# Mutations at the interface between a nanobody and a HicB family antitoxin

Target, a HicB family antitoxin from a type II toxin-antitoxin system of Herbaspirillum: MELLLAIQKDENSVFGVTVPAIEGCFSWGDTLEEAVKNARDAIEMHLDATLEIGGEIGIANVELDEVKRNFENAHFVFIEIDDRKVDRSPERINISVPRFVLNKIDDYVETRHESRSGFLARAALRTISEESDIDNTTHAPA

Starting nanobody (VHH): QVQLVESGGGLVQPGRSLRLSCAASGYPISKGFMAWYRQAPGKQRELVASIDIVGYTMYADSVKGRFTISRDNGKNTVYLQMNSLKPEDTAVYYCNVAFKNYWGQGTQVTVSS

The site combined strands bearing target Gly16, Phe26 and Trp28, a helical stretch from Asn38 to Ala49, and loops containing Asn12 and Gly24. The nanobody met it with all three CDRs and part of its framework. Residues are numbered sequentially along each chain, not by an antibody scheme.

All structures and effects reported here come from computational prediction, not from measurement. Each round mutated the best nanobody so far, called the parent sequence, and was compared with it.

## CDR2 and the edge of CDR3

Round 1 combined Ser50Gly and Ile53Pro in CDR2, where Ser50 had hydrogen-bonded to target Trp28 and Ile53 had rested against target Gly24. The predicted effect was negative, and the variant could not be placed reliably on the target. Glycine removed a hydroxyl, while proline removed a backbone NH and restricted the loop; either could have been responsible.

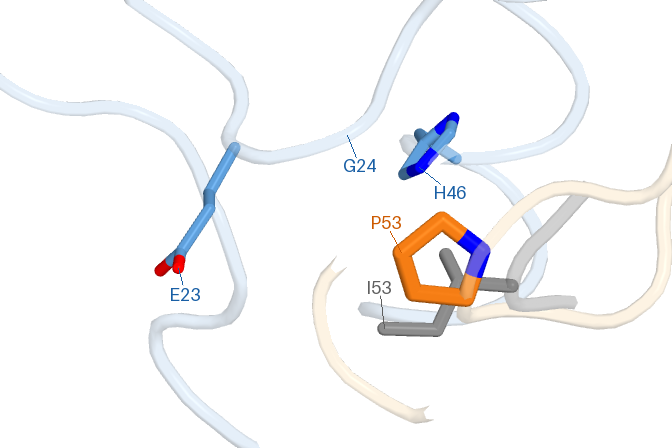
Ile53Pro near target Glu23, Gly24 and His46, with the old side chain in gray, the new one in orange and target residues in blue. Each close-up shows one of several predicted models, with close polar atoms joined by dashes; the text follows the consensus of the predictions, so the two can differ.

Round 2 tested Asn101Arg in CDR3, at a residue that had only grazed target Glu11. Computed binding went down. No dependable pose emerged, so there was no evidence of the salt bridge that arginine can form with glutamate.

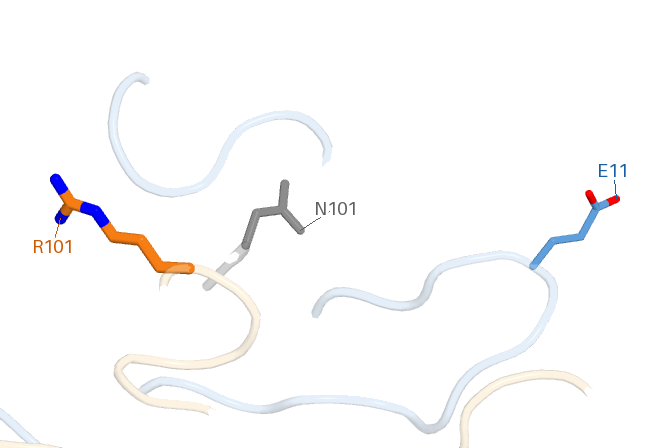
Asn101Arg beside target Glu11.

In round 3, Asn101Tyr put an aromatic ring at the same marginal contact with target Glu11. The predicted effect was negative, again with an uncertain pose. The small asparagine may have suited the loop better than either larger residue, but its faint contact did not explain these results.

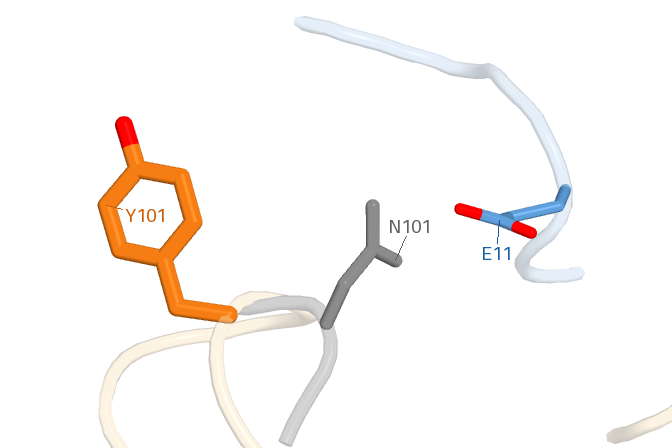
Asn101Tyr near target Glu11, with the variant laid onto the parent's pose.

Round 4 introduced Tyr56Ile in CDR2, replacing a ring that had lain against Ala42 and Met45 of the target helix. Computed binding fell, and the placement of the nanobody became unreliable. A short, branched side chain probably could not cover the helix as the broad tyrosine had. The starting nanobody remained the parent sequence.

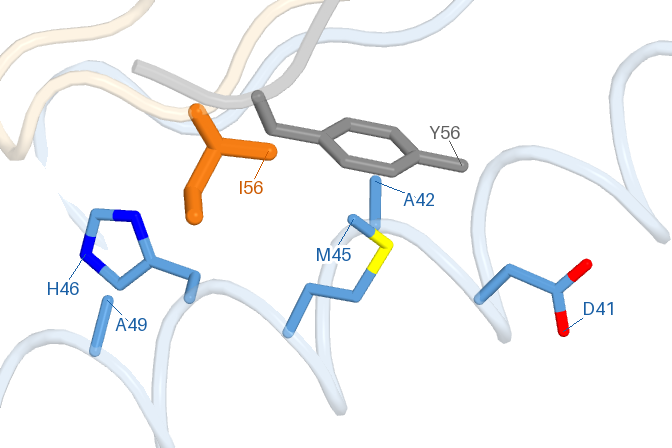
Tyr56Ile facing target Asp41, Ala42, Met45, His46 and Ala49.

## The surface around target Phe26

Round 5 made the CDR3 mutation Ala98Pro, where alanine had contacted target Phe26. The predicted effect was large and positive, and this variant became the parent sequence. Pro98 kept the contact, while binder Phe33 gained packing against target Thr18 and Gly24, and binder Ser50 against Phe26. Proline offers a compact nonpolar ring and limits backbone motion, so it may have held CDR3 in a shape that seated the neighboring loops more closely.

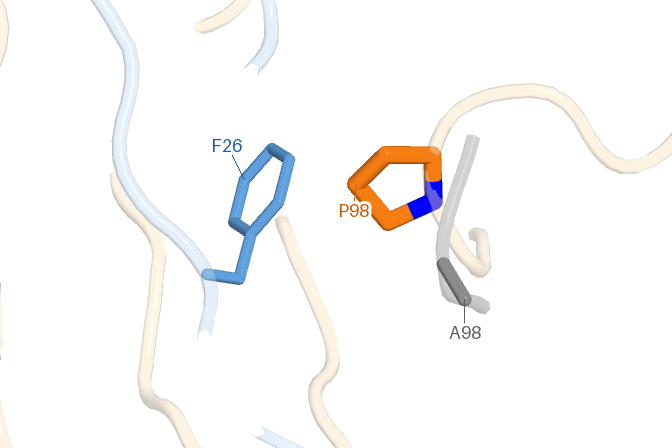
Ala98Pro at target Phe26, with the old binder laid onto the new pose.

Round 6 tested Phe99Tyr, adding a hydroxyl to a CDR3 ring that lay against target Gln8 and Gly16 in the new parent. Computed binding went down. Tyr99 retained both contacts and hydrogen-bonded to the Gly16 backbone, but binder Asp52 lost its packing against target Phe26. The new bond may not have repaid the cost of burying a polar group and disturbing the fit elsewhere.

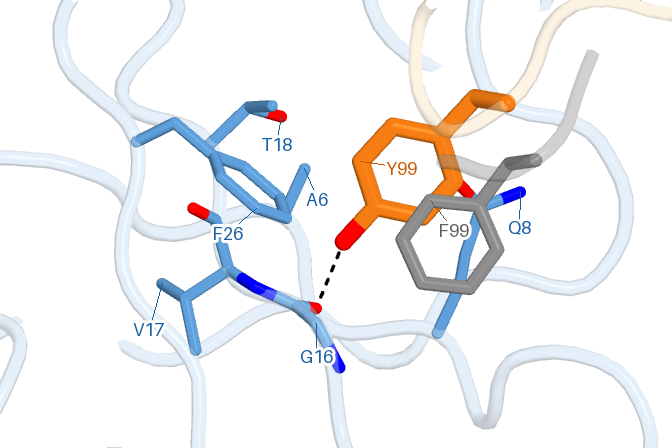
Phe99Tyr among target Gln8, Gly16, Thr18 and Phe26.

Round 7 paired Phe33Tyr in CDR1 with Met58Leu in CDR2. Phe33 had covered target Thr18, Gly24 and Phe26, and Met58 had touched target Ser27, Trp28 and Asn38. Computed binding went up, and both mutations were carried forward. The new side chains kept the same partners. Elsewhere, binder Asp52 and Tyr56 gained hydrogen bonds to the backbones of target Phe26 and Asn38, respectively, and binder Phe99 reached target Lys9. These additions suggested a closer overall fit, which could not be credited to either mutation alone.

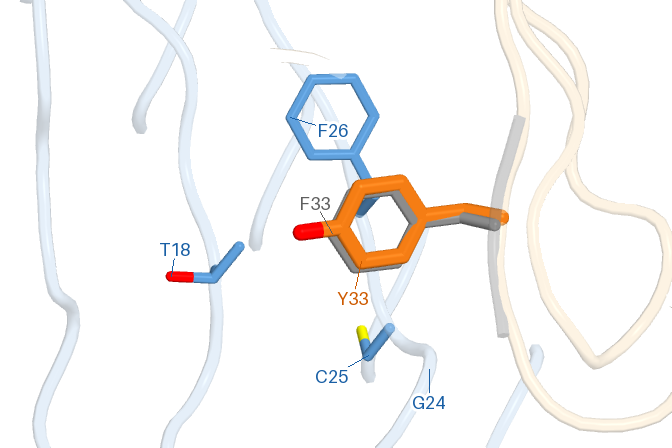
Phe33Tyr against target Thr18, Gly24, Cys25 and Phe26.

In round 8, the reversion Tyr33Phe was combined with Asp52Ser. Tyr33 had spanned target Thr18, Gly24 and Phe26, while Asp52 had packed against target Cys25 and Phe26 and bonded to the latter's backbone. The predicted effect was strongly negative. Phe33 retained only Phe26, and Ser52 merely brushed Gly24. Binder Ile53 lost its backbone hydrogen bond to Gly24, and binder Ser50 its packing on Phe26, while binder Phe99 exchanged target Lys9 for Phe26. The shorter serine may have been unable to anchor CDR2, although the reversion could also have contributed.

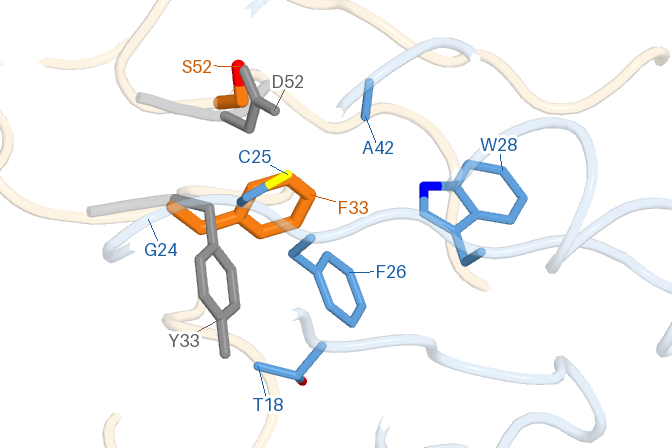
Tyr33Phe and Asp52Ser near target Thr18, Gly24, Cys25 and Phe26.

Round 9 combined Leu58Gln and Pro98Met. Leu58 had rested on target Ser27, Trp28 and Asn38, and Pro98 on target Phe26. Computed binding dropped sharply. Gln58 kept its partners and bonded to the Trp28 backbone, but Met98 made no consistent target contact. Binder Tyr33 gained a hydrogen bond to the Phe26 backbone as binder Asp52 lost its own, Tyr33 left target Thr18, and binder Asp61 approached the similarly charged target Glu34. Loss of proline's constraint was a plausible cause, given round 5, but the polar glutamine was not tested separately.

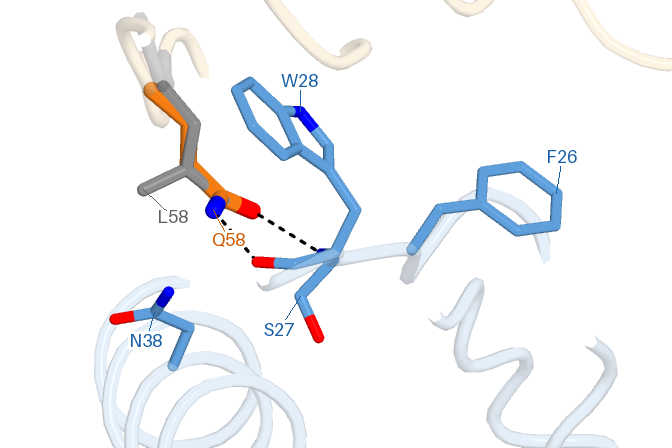
Leu58Gln beside target Phe26, Ser27, Trp28 and Asn38.

## The target helix and adjoining strand

Round 10 tested Tyr33Phe with Tyr56Asp. Tyr33 had contacted target Thr18, Gly24 and Phe26, while Tyr56 had lain along target Asp41, Ala42 and Met45 and bonded to the Asn38 backbone. The predicted effect was large and negative, leaving no trustworthy pose. Aspartate would have removed the ring from the helix and placed a negative charge near Asp41, though its effect could not be separated from the change at position 33.

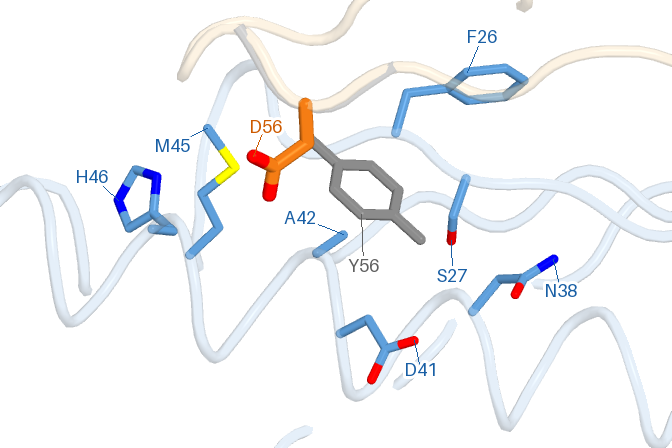
Tyr56Asp near target Asn38, Asp41, Ala42 and Met45, with the variant laid onto the parent's pose.

Round 11 paired Ser50Val with Tyr56Arg. Ser50 had touched target Phe26 and hydrogen-bonded to target Trp28, and Tyr56 had made the helix contacts just described. Computed binding fell steeply, and the model found no convincing arrangement of the complex. Valine could not supply serine's hydrogen bond, and flexible arginine may have been a poor substitute for the ring despite the nearby target Asp41. Either change could account for the loss.

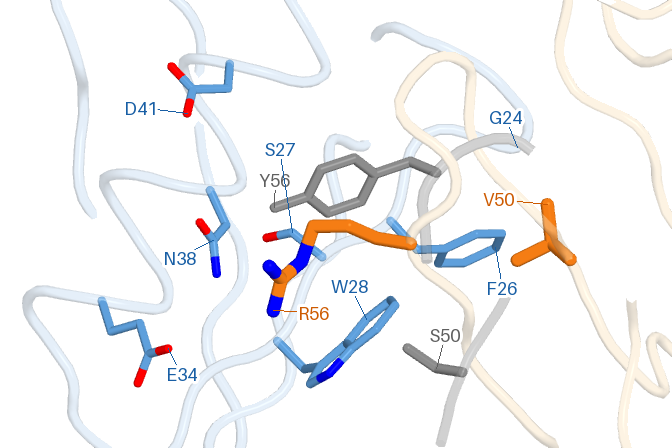
Tyr56Arg and Ser50Val near target Phe26, Trp28, Asn38 and Asp41.

## CDR contacts across the target strands and loops

Round 12 introduced Tyr33Leu alone, replacing the ring that had covered target Thr18, Gly24 and Phe26. The predicted effect was strongly negative. Leu33 reached only Phe26, binder Asp52 lost its packing and hydrogen bond there, and binder Ile53 lost its backbone bond to Gly24. New contacts from binder Tyr37 to target Asn12 and binder Phe99 to Phe26 did not compensate. The reach of an aromatic side chain at position 33 appeared to help support the adjacent CDR2.

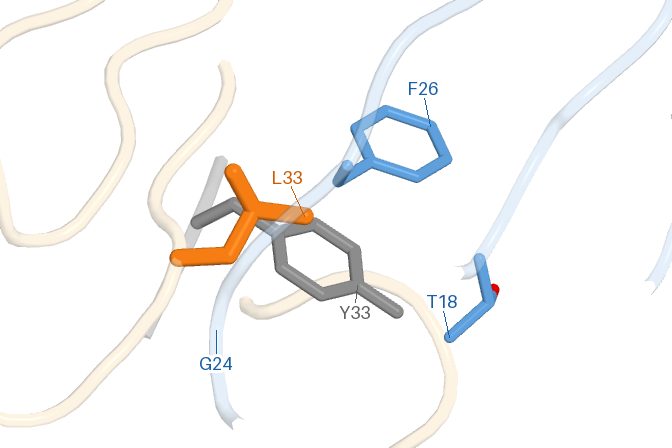
Tyr33Leu facing target Thr18, Gly24 and Phe26.

In round 13, Ser50Ala removed the hydroxyl from the residue that had touched target Phe26 and bonded to target Trp28. Computed binding went down by a large margin, and the pose was no longer well defined. Because alanine is close to serine in size, the missing hydrogen bond was the likeliest reason. The glycine and valine variants, which also lacked this hydroxyl, were consistent with that reading.

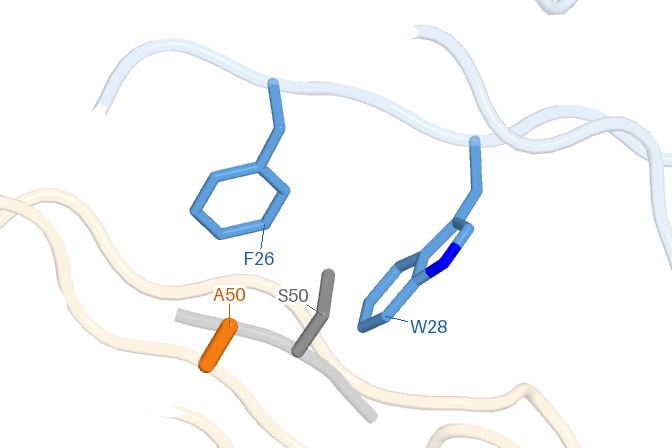
Ser50Ala beside target Phe26 and Trp28.

Round 14 tested Lys31Arg in CDR1, where lysine had made only a glancing contact with target Glu23. Computed binding was essentially unchanged, and the parent sequence was retained. Arg31 skimmed target Glu23 and Gly24, suggesting that this position was too peripheral for an exchange between positive side chains to matter.

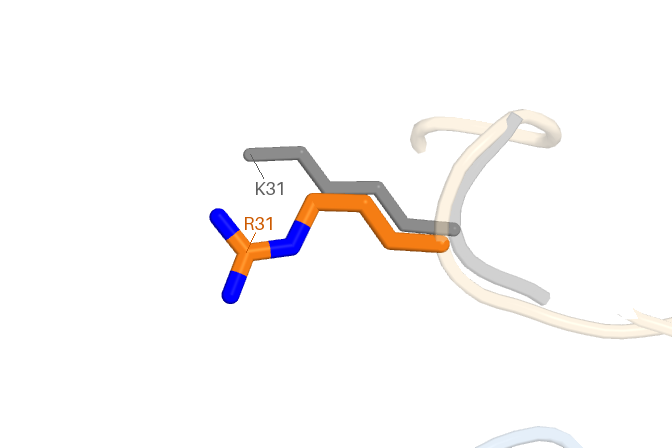
Lys31Arg, with no target residue close enough to be drawn.

Round 15 made the mutation Phe99Thr, at a ring that had packed against target Gln8, Lys9, Asp10 and Gly16. The predicted effect was large and negative, with no reliable placement on the target. Threonine was probably too small and polar to fill the space over Gly16, which has no side chain. Together with the tyrosine result, this pointed to a preference for a nonpolar ring.

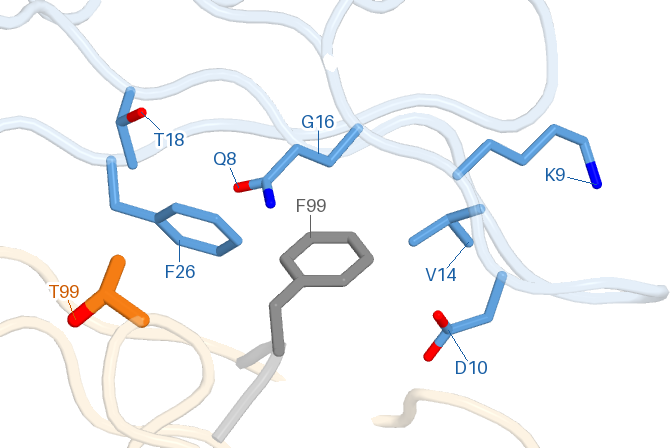
Phe99Thr near target Gln8, Lys9, Asp10 and Gly16, with the variant laid onto the parent's pose.

## The resulting interface

The best design came from round 7 and carried Phe33Tyr, Met58Leu and Ala98Pro. Its computed binding was far above that of the starting nanobody, and its interface was predicted with moderate confidence.

Final nanobody: QVQLVESGGGLVQPGRSLRLSCAASGYPISKGYMAWYRQAPGKQRELVASIDIVGYTLYADSVKGRFTISRDNGKNTVYLQMNSLKPEDTAVYYCNVPFKNYWGQGTQVTVSS

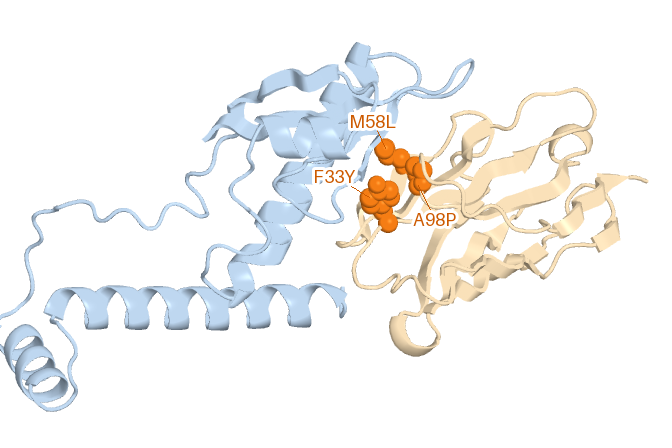
The whole final complex, with the target in pale blue, the binder in pale orange and side chains that differ from the start as orange spheres.

The predictions favored a binder that surrounded target Phe26 with a compact proline at position 98, an aromatic ring at 33 and a small hydroxyl-bearing residue at 50 that also bonded to target Trp28. Tyr33 was favored together with Leu58, which lay against Trp28. They also favored phenylalanine at 99 over target Gly16 and tyrosine at 56 along the target helix. Binder Asp52 and Ile53 supplied hydrogen bonds to the backbone of target Phe26 and Gly24, although neither was mutated alone.

The predictions argued against replacing the rings at binder positions 33, 56 and 99 with nonaromatic side chains, removing the hydroxyl at 50, or putting arginine or tyrosine at 101. An added hydrogen bond was not enough when other contacts were lost, and the favored designs were those that preserved the existing packing while extending it.